Substitutions in a nanobody against a snaclec 5-like protein

The target was snaclec 5-like from Siluroidei, possibly a single domain of it: MNAVKDVLNGREEHFWIGLKQVNSTSSTGNDKRSWVWSDNTQFSYEYWNDNEPNNNGTENCVEILKASEKNKWNDAECHYKIRSVCYKKRTPLIVIAEKKTWKEALKFCRQNHVDLVSVYSQEMQDWVEVVTKNASTNMWIGLRHTCALGFWYWVRGEMICYQNWAPGNGTVEDCGDVERTGAVLSESKKWVSLPQTDELSFICITF

The starting nanobody, numbered sequentially along its chain, was: DVQLVESGGGLVQPGGSLRLSCAASESFFNLYMPAWYRQGPGEQRELVAVINSENGQAYADSVKGRFTISRDNAKNMVYLLMSNLRPEDTAVYYCNRADLGPWGQGTQVTVSS

Computed backbone of the complex, before any changes:
């Protein structure tokens, strides 16, 4: 809220925020209303004005009230024309749609950005899922199995503590063929071992 | 381009020791997994040792227990301490970043009586 209040700078106007009401219906026919952020962020922080949200059933959008009302939230009808407050999350990831072998993708990321993405935490996995939301193909990430040493590692050097391997992946590899590298599956977003010679889209980390 | 300069090679008797050095021209070297490679006469270049940013180390089976990789981030240096050297360790030794980027001249290690 403090960052939003700074942008609003004491204005005496109402603004839309990215919170909207969604209907959910259970198999019992119960109509239960809930709120969701437009960026799919989990709804947990609340700053409702007194007696809000009122249960009107027609007020499915949320506005920030004017500064004289302490910029508290109110539910309102979505067709009202008021200004919006937007913010930018700075994504650390870029998807490169052009298909390349794993080594070519690594070289591209190191020359044009920072590196292939290392998914060392749930937070990074969440970013991967955001930037790959509409992906239809598997995508390279910075995982490599080295047959000379017999283990998986992040090429950027982070420890492998967080894991999200698809079943049957991420163990010792059969090294009778090409070396294997890690990709994110387009549907499940889990990690898979694939031959490094496959050509896939890929994900670079930008900072 | 990051320039890597290998040094510290030489002639040594079997059972002897050497310490190789790899100097990087840029300080971001500590953000990558520097590695030592070697290439014997008529052989392909092979990975010998790697070290990650948290000093985690891994070695080829042929050198485990005899070689130690280390890093000094303040000096932009990576080292390979080679102990109990054998004639089959004779090679040109190189440092590189994940098998990518330009290779240096390397440093010759010769193990013979």

All structures and binding outcomes described here were computed by a predictive model, and none was measured.

Round 1 tried A58->Q in the binder's CDR2, which scored about level with the start. Neither design could be placed reliably on the target, so no contact could be assigned to the longer, polar side chain. The start remained the running best.

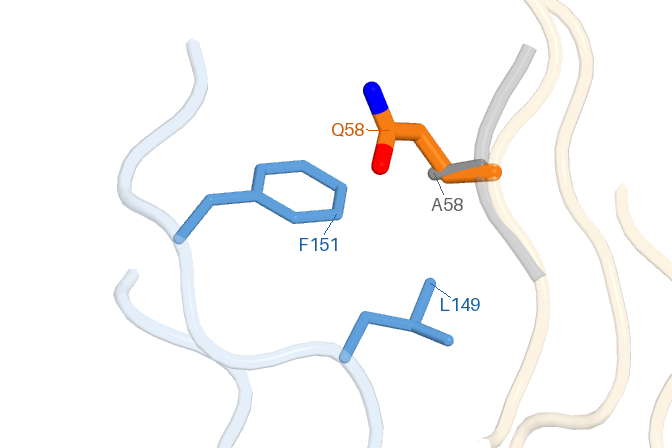
A58->Q with target L149 and F151; close-ups show the old side chain in gray, the new one in orange and target residues in blue. Here and below, any dashes link polar atoms that lie close in one sampled model; the text follows the consensus of the predictions, so the two can differ.

Round 2 combined Y59->M in CDR2 with R97->D and A98->P in CDR3, and was expected to hurt. The set removed an aromatic ring, reversed a charge and constrained the backbone, but with the binding position still uncertain, contacts could not explain the decline.

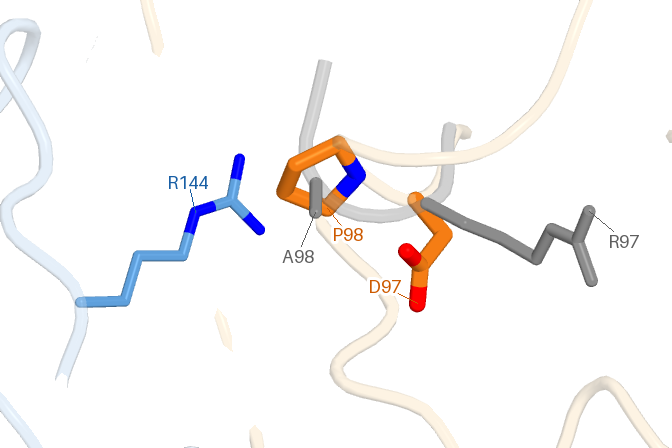
A98->P and R97->D with target R144, the old binder overlaid on the new pose.

In round 3, L31->F in CDR1 was expected to make little difference. Exchanging one hydrophobic side chain for a larger, aromatic one left the nanobody without a settled position on the target.

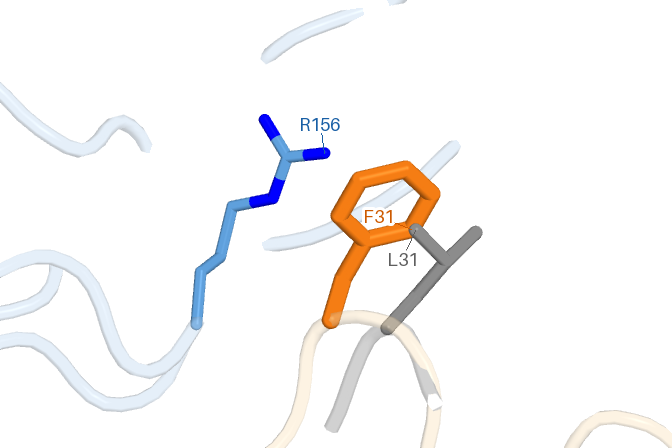
L31->F with target R156.

Round 4 paired Y32->F in CDR1 with N52->L in CDR2 and scored about the same as the start. Both substitutions made the loops less polar, but no dependable interface emerged, and neither was kept.

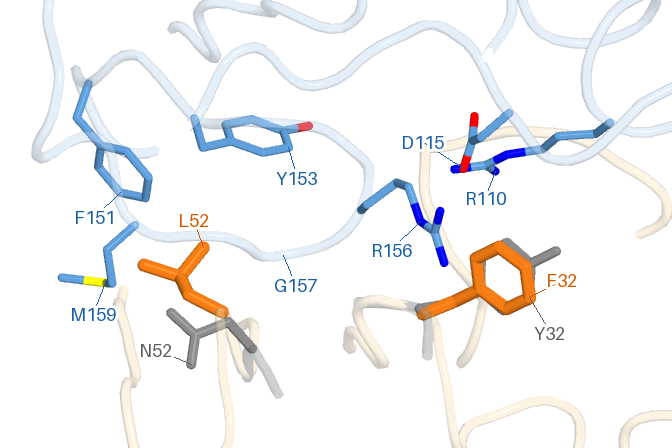
Y32->F and N52->L with target residues including F151, Y153, R156 and G157.

Round 5, Y32->S with A58->L, gave what was expected to be a weaker binder than the start. CDR1 lost a ring and CDR2 gained a larger hydrophobic group, but the complex was too uncertain to show which mattered.

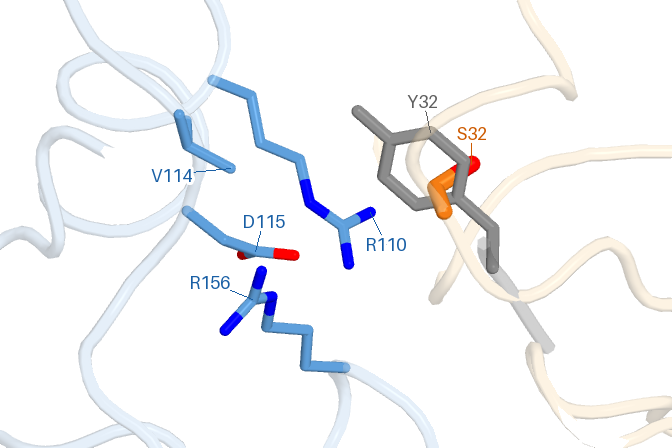
Y32->S with target R110, V114, D115 and R156.

Round 6 introduced Y32->D and A98->M, and scored far above the start. The nanobody now had a well-defined position. Its M98 lay against target Y153 and made a backbone hydrogen bond to target R144, while its D32 only grazed target V155, R156 and G157. Methionine's flexible, nonpolar chain suits an aromatic surface and may have supplied an anchor that alanine could not, although the two substitutions were not tested separately. Both entered the running best.

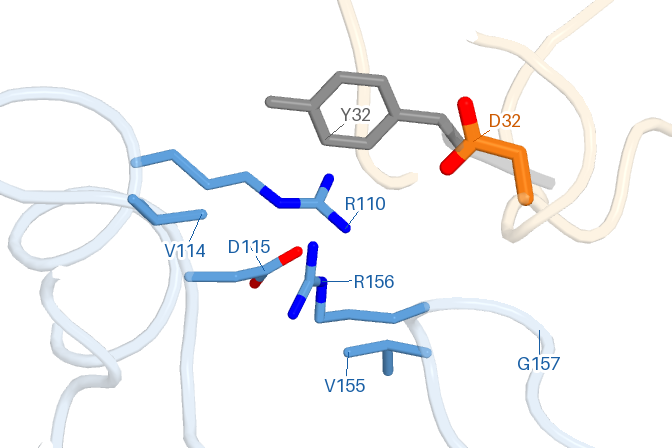
Y32->D with target residues including V155, R156 and G157.

In round 7, G101->R in CDR3 was expected to hurt greatly. The glycine had made no lasting contact with the target, yet replacing it cost the design its defined position. The loop may need glycine's flexibility or small size, or the added positive charge may have been unwelcome near target R110.

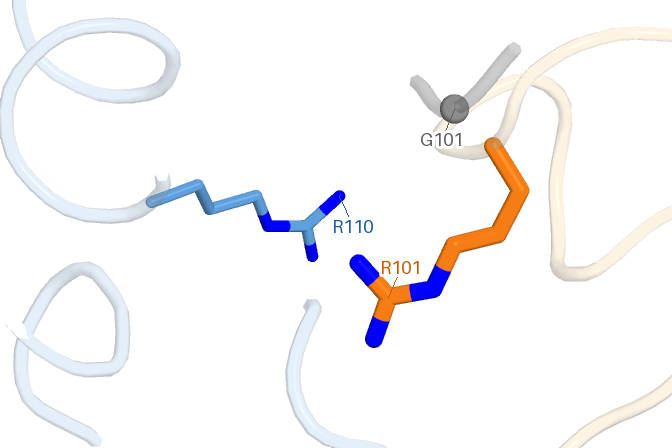
G101->R with target R110.

Round 8 brought together D32->T, S53->R and A58->Q, and scored above the running best. In CDR2, S53 had made a hydrogen bond to the backbone of target G157. R53 bonded to that glycine backbone to backbone, rested against target G157 and E158, and formed a salt bridge with E158. Binder T32 stayed at the fringe, and Q58 met target F151 as alanine had. The salt bridge was a plausible source of the gain, though it was not isolated. All three were carried forward.

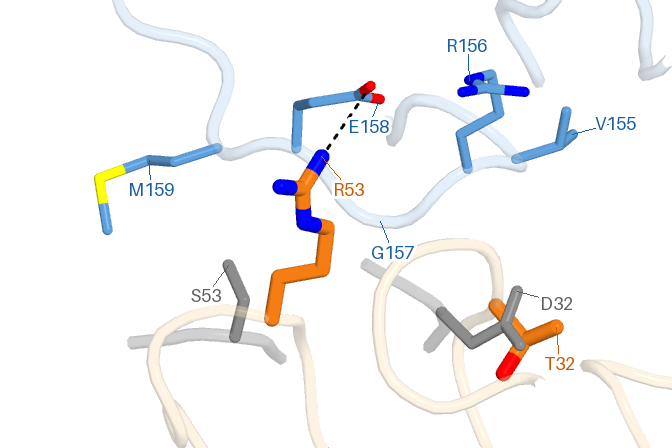
S53->R and D32->T with target V155 through M159.

Round 9 tested L31->E with R97->K, which scored far below the running best. Binder L31 had brushed target V155 and R156, whereas E31 reached only R156. K97, like the arginine before it, held a positive charge near target R110. Elsewhere, binder L100 lost contact with target R144, and binder V50 gained contact with target L149. These modest shifts did not readily explain so large a drop.

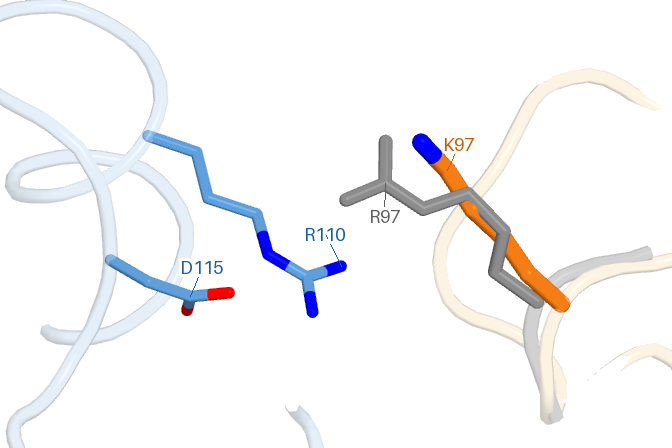
R97->K with target R110 and D115.

Round 10 made Y59->D, M98->H and L100->F, and the result was expected to be a much weaker binder. M98 had lain against target T146 and Y153 and bonded to target R144. H98 instead met target L106, R110 and V155, with a hydrogen bond to R110. Also in CDR3, L100 had nestled among target W102, L106 and R144, whereas F100 contacted target K103 and L106. Binder position 59 still only skimmed target L149. A new salt bridge from binder D99 to target R144 apparently could not compensate for the rearranged CDR3 packing.

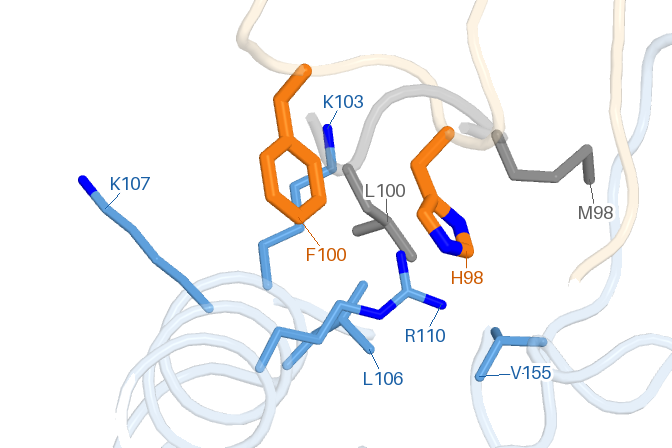
L100->F and M98->H with target K103, L106, K107, R110 and V155, the old binder overlaid on the new pose.

In round 11, T32->M, Y59->W and L100->R together scored far below the running best. M32 pressed more closely on target R156, and W59 stayed marginal at target L149. R100 kept none of leucine's contacts, and binder M98 lost its backbone bond to target R144, although binder D99 gained a salt bridge to target R110. A charged side chain probably suited the largely hydrophobic, arginine-bordered site of L100 poorly.

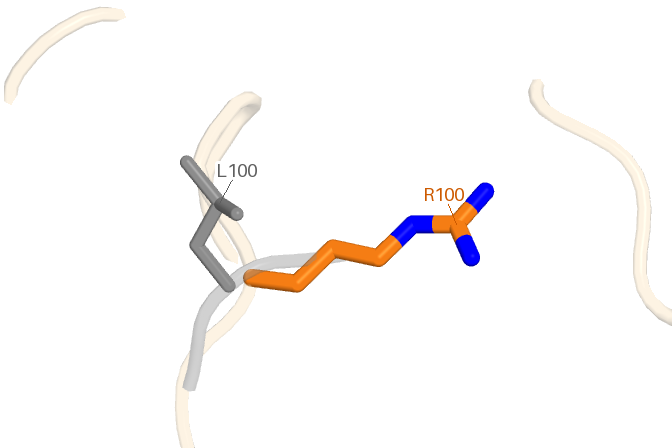
L100->R, with the old binder overlaid on the new pose.

Round 12 combined M98->I with G101->E and was expected to hurt. Isoleucine retained contact with target Y153 but lost both target T146 and the backbone bond to target R144. E101, like glycine, found no steady partner. Binder L100 moved from target W102 and R144 toward K107, while binder D99 formed a salt bridge with R144. Either isoleucine's branching close to the backbone or the loss of glycine could have reshaped the loop.

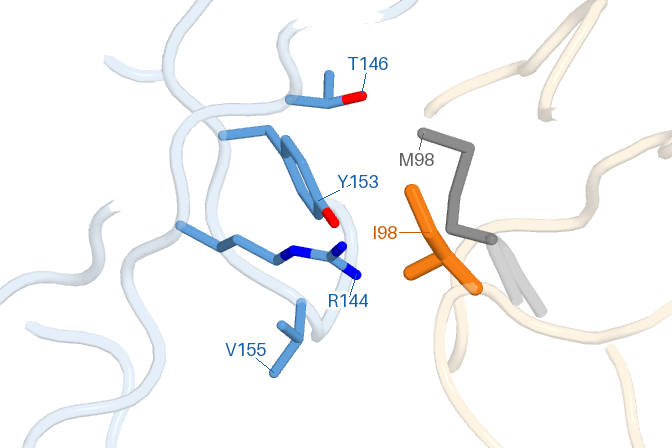
M98->I with target R144, T146, Y153 and V155.

The round 13 design carried M33->W, R53->S and Q58->N, and scored below the running best. In CDR1, W33 touched target F151, Y153 and G157, just as methionine had. S53 made a hydrogen bond to the backbone of target G157 but gave up arginine's packing and its salt bridge to target E158. The shorter N58 met target L149 in place of F151. The result was consistent with a useful salt bridge, though the other substitutions may have contributed.

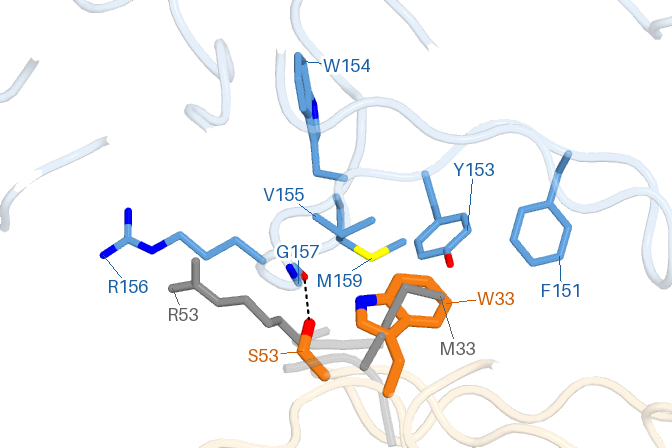
M33->W and R53->S with target residues including F151, Y153 and G157.

Round 14 tried L31->D, Q58->L and L100->Q, a set expected to hurt severely. The earlier residues had contacted separate parts of the target: L31 lightly at V155 and R156, Q58 at F151, and L100 at W102, L106 and R144. The variant could no longer be placed reliably, so its contacts were unknown. Putting a polar amide in the place of the well-packed L100 was one possible cause.

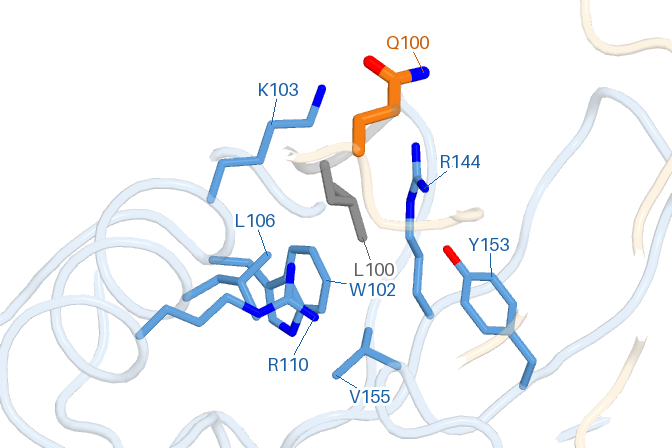
L100->Q with target residues including W102, L106 and R144, the variant overlaid on the earlier design's pose.

Round 15, with N30->D, N52->K and L100->Y, scored far below the running best. Binder position 30 in CDR1 stayed out of steady contact, and K52 lost asparagine's light touch on target G157. Y100 left leucine's site and merely grazed target R110. The whole nanobody shifted, breaking the backbone bond from its R53 to target G157 and parting its framework L47 from target A148. Tyrosine may have been too bulky to sit where leucine had.

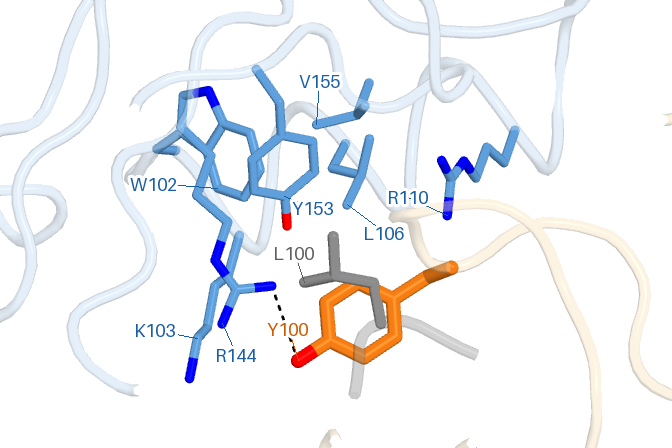
L100->Y with target residues including W102, L106, R110 and R144.

Round 16 applied T32->L and Q58->K to the running best, still the round 8 design, and was expected to help. The substituted positions kept their partners, with L32 lightly touching target V155, R156 and G157, and K58 lying against target F151. Nearby, binder N52 settled onto target G157 and binder R53 onto target R156, while binder M33 lost target F151. Lysine can pair favorably with an aromatic ring, and CDR2 may have fitted more closely, but neither substitution could be credited alone. Both were kept.

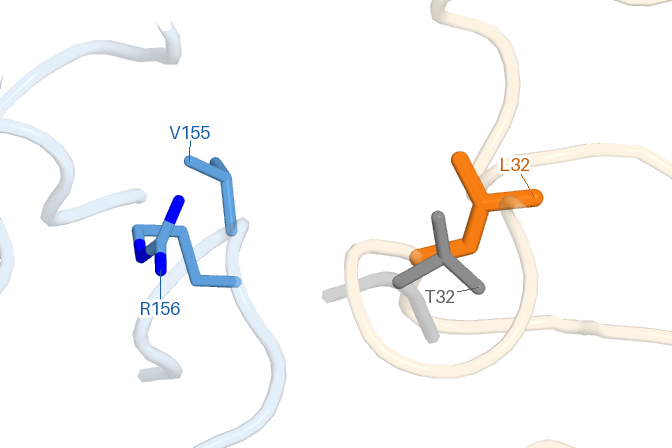
T32->L with target V155 and R156.

In round 17, L32->I and R53->Y produced what was expected to be a far weaker binder. I32 retained only a glancing contact with target R156. Y53 lay against target G157 and E158 but lacked arginine's backbone bond to the former and salt bridge to the latter. As in round 13, this suggested that arginine's interactions mattered, even with the like charge of target R156 close by.

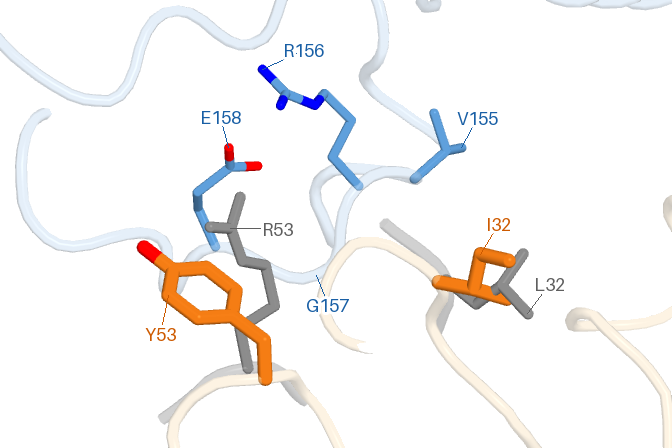
R53->Y and L32->I with target V155, R156, G157 and E158.

Round 18 made the single substitution R97->Q, which scored above the running best. Binder R97 had sat near the positive charge of target R110, while the neutral glutamine made no persistent contact. Binder R53 also lost its packing against target R156. The gain most likely came from relieving repulsion, and Q97 was kept.

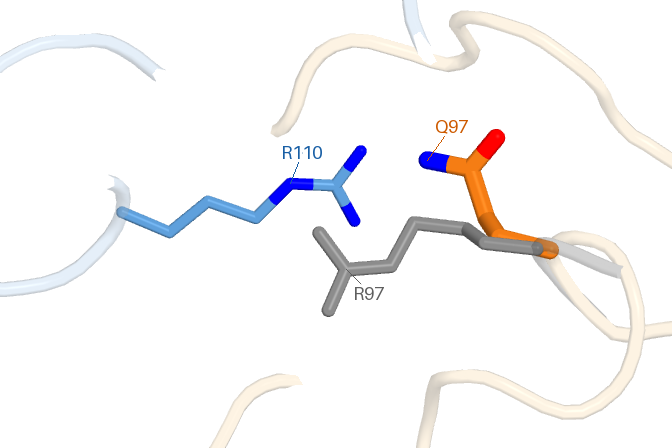
R97->Q with target R110.

The round 18 design was the best overall and was expected to be a far stronger binder than the start. It carried Y32->L, S53->R, A58->K, R97->Q and A98->M, giving this sequence: DVQLVESGGGLVQPGGSLRLSCAASESFFNLLMPAWYRQGPGEQRELVAVINRENGQKYADSVKGRFTISRDNAKNMVYLLMSNLRPEDTAVYYCNQMDLGPWGQGTQVTVSS

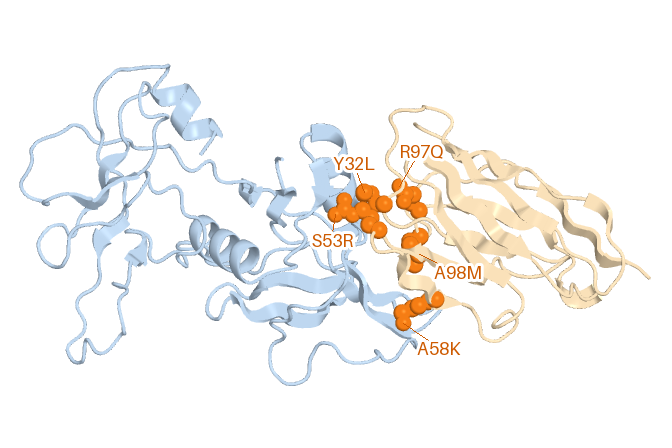
The final complex, with the target in pale blue, the binder in pale orange and side chains that differ from the start as orange spheres.

Against this target, the predictions favored an interface carried mainly by CDR3 and CDR2. In CDR3 they favored nonpolar, nonaromatic side chains: methionine at 98, against target T146 and Y153 with its backbone bonded to R144, and leucine at 100, among target W102, L106 and R144. Beside these, they preferred neutral glutamine at 97 and glycine at 101. In CDR2 they favored arginine at 53, bonding to the target backbone at R156 and G157 and pairing with target E158.

Supporting contacts in the final model joined binder L32 to target R156, M33 to target Y153, L47 to target A148 and L149, V50 and K58 to target F151, N52 to target G157, and E54 to target M159. Leucine at 32 and lysine at 58 were favored only as a pair.

The clearest things to avoid were arginine at binder positions 97 and 101, each tested by a single substitution. The predictions also disfavored designs with aromatic, polar or charged residues at 100, acidic residues at 31, or replacements for M98 or R53, although those substitutions always came with others.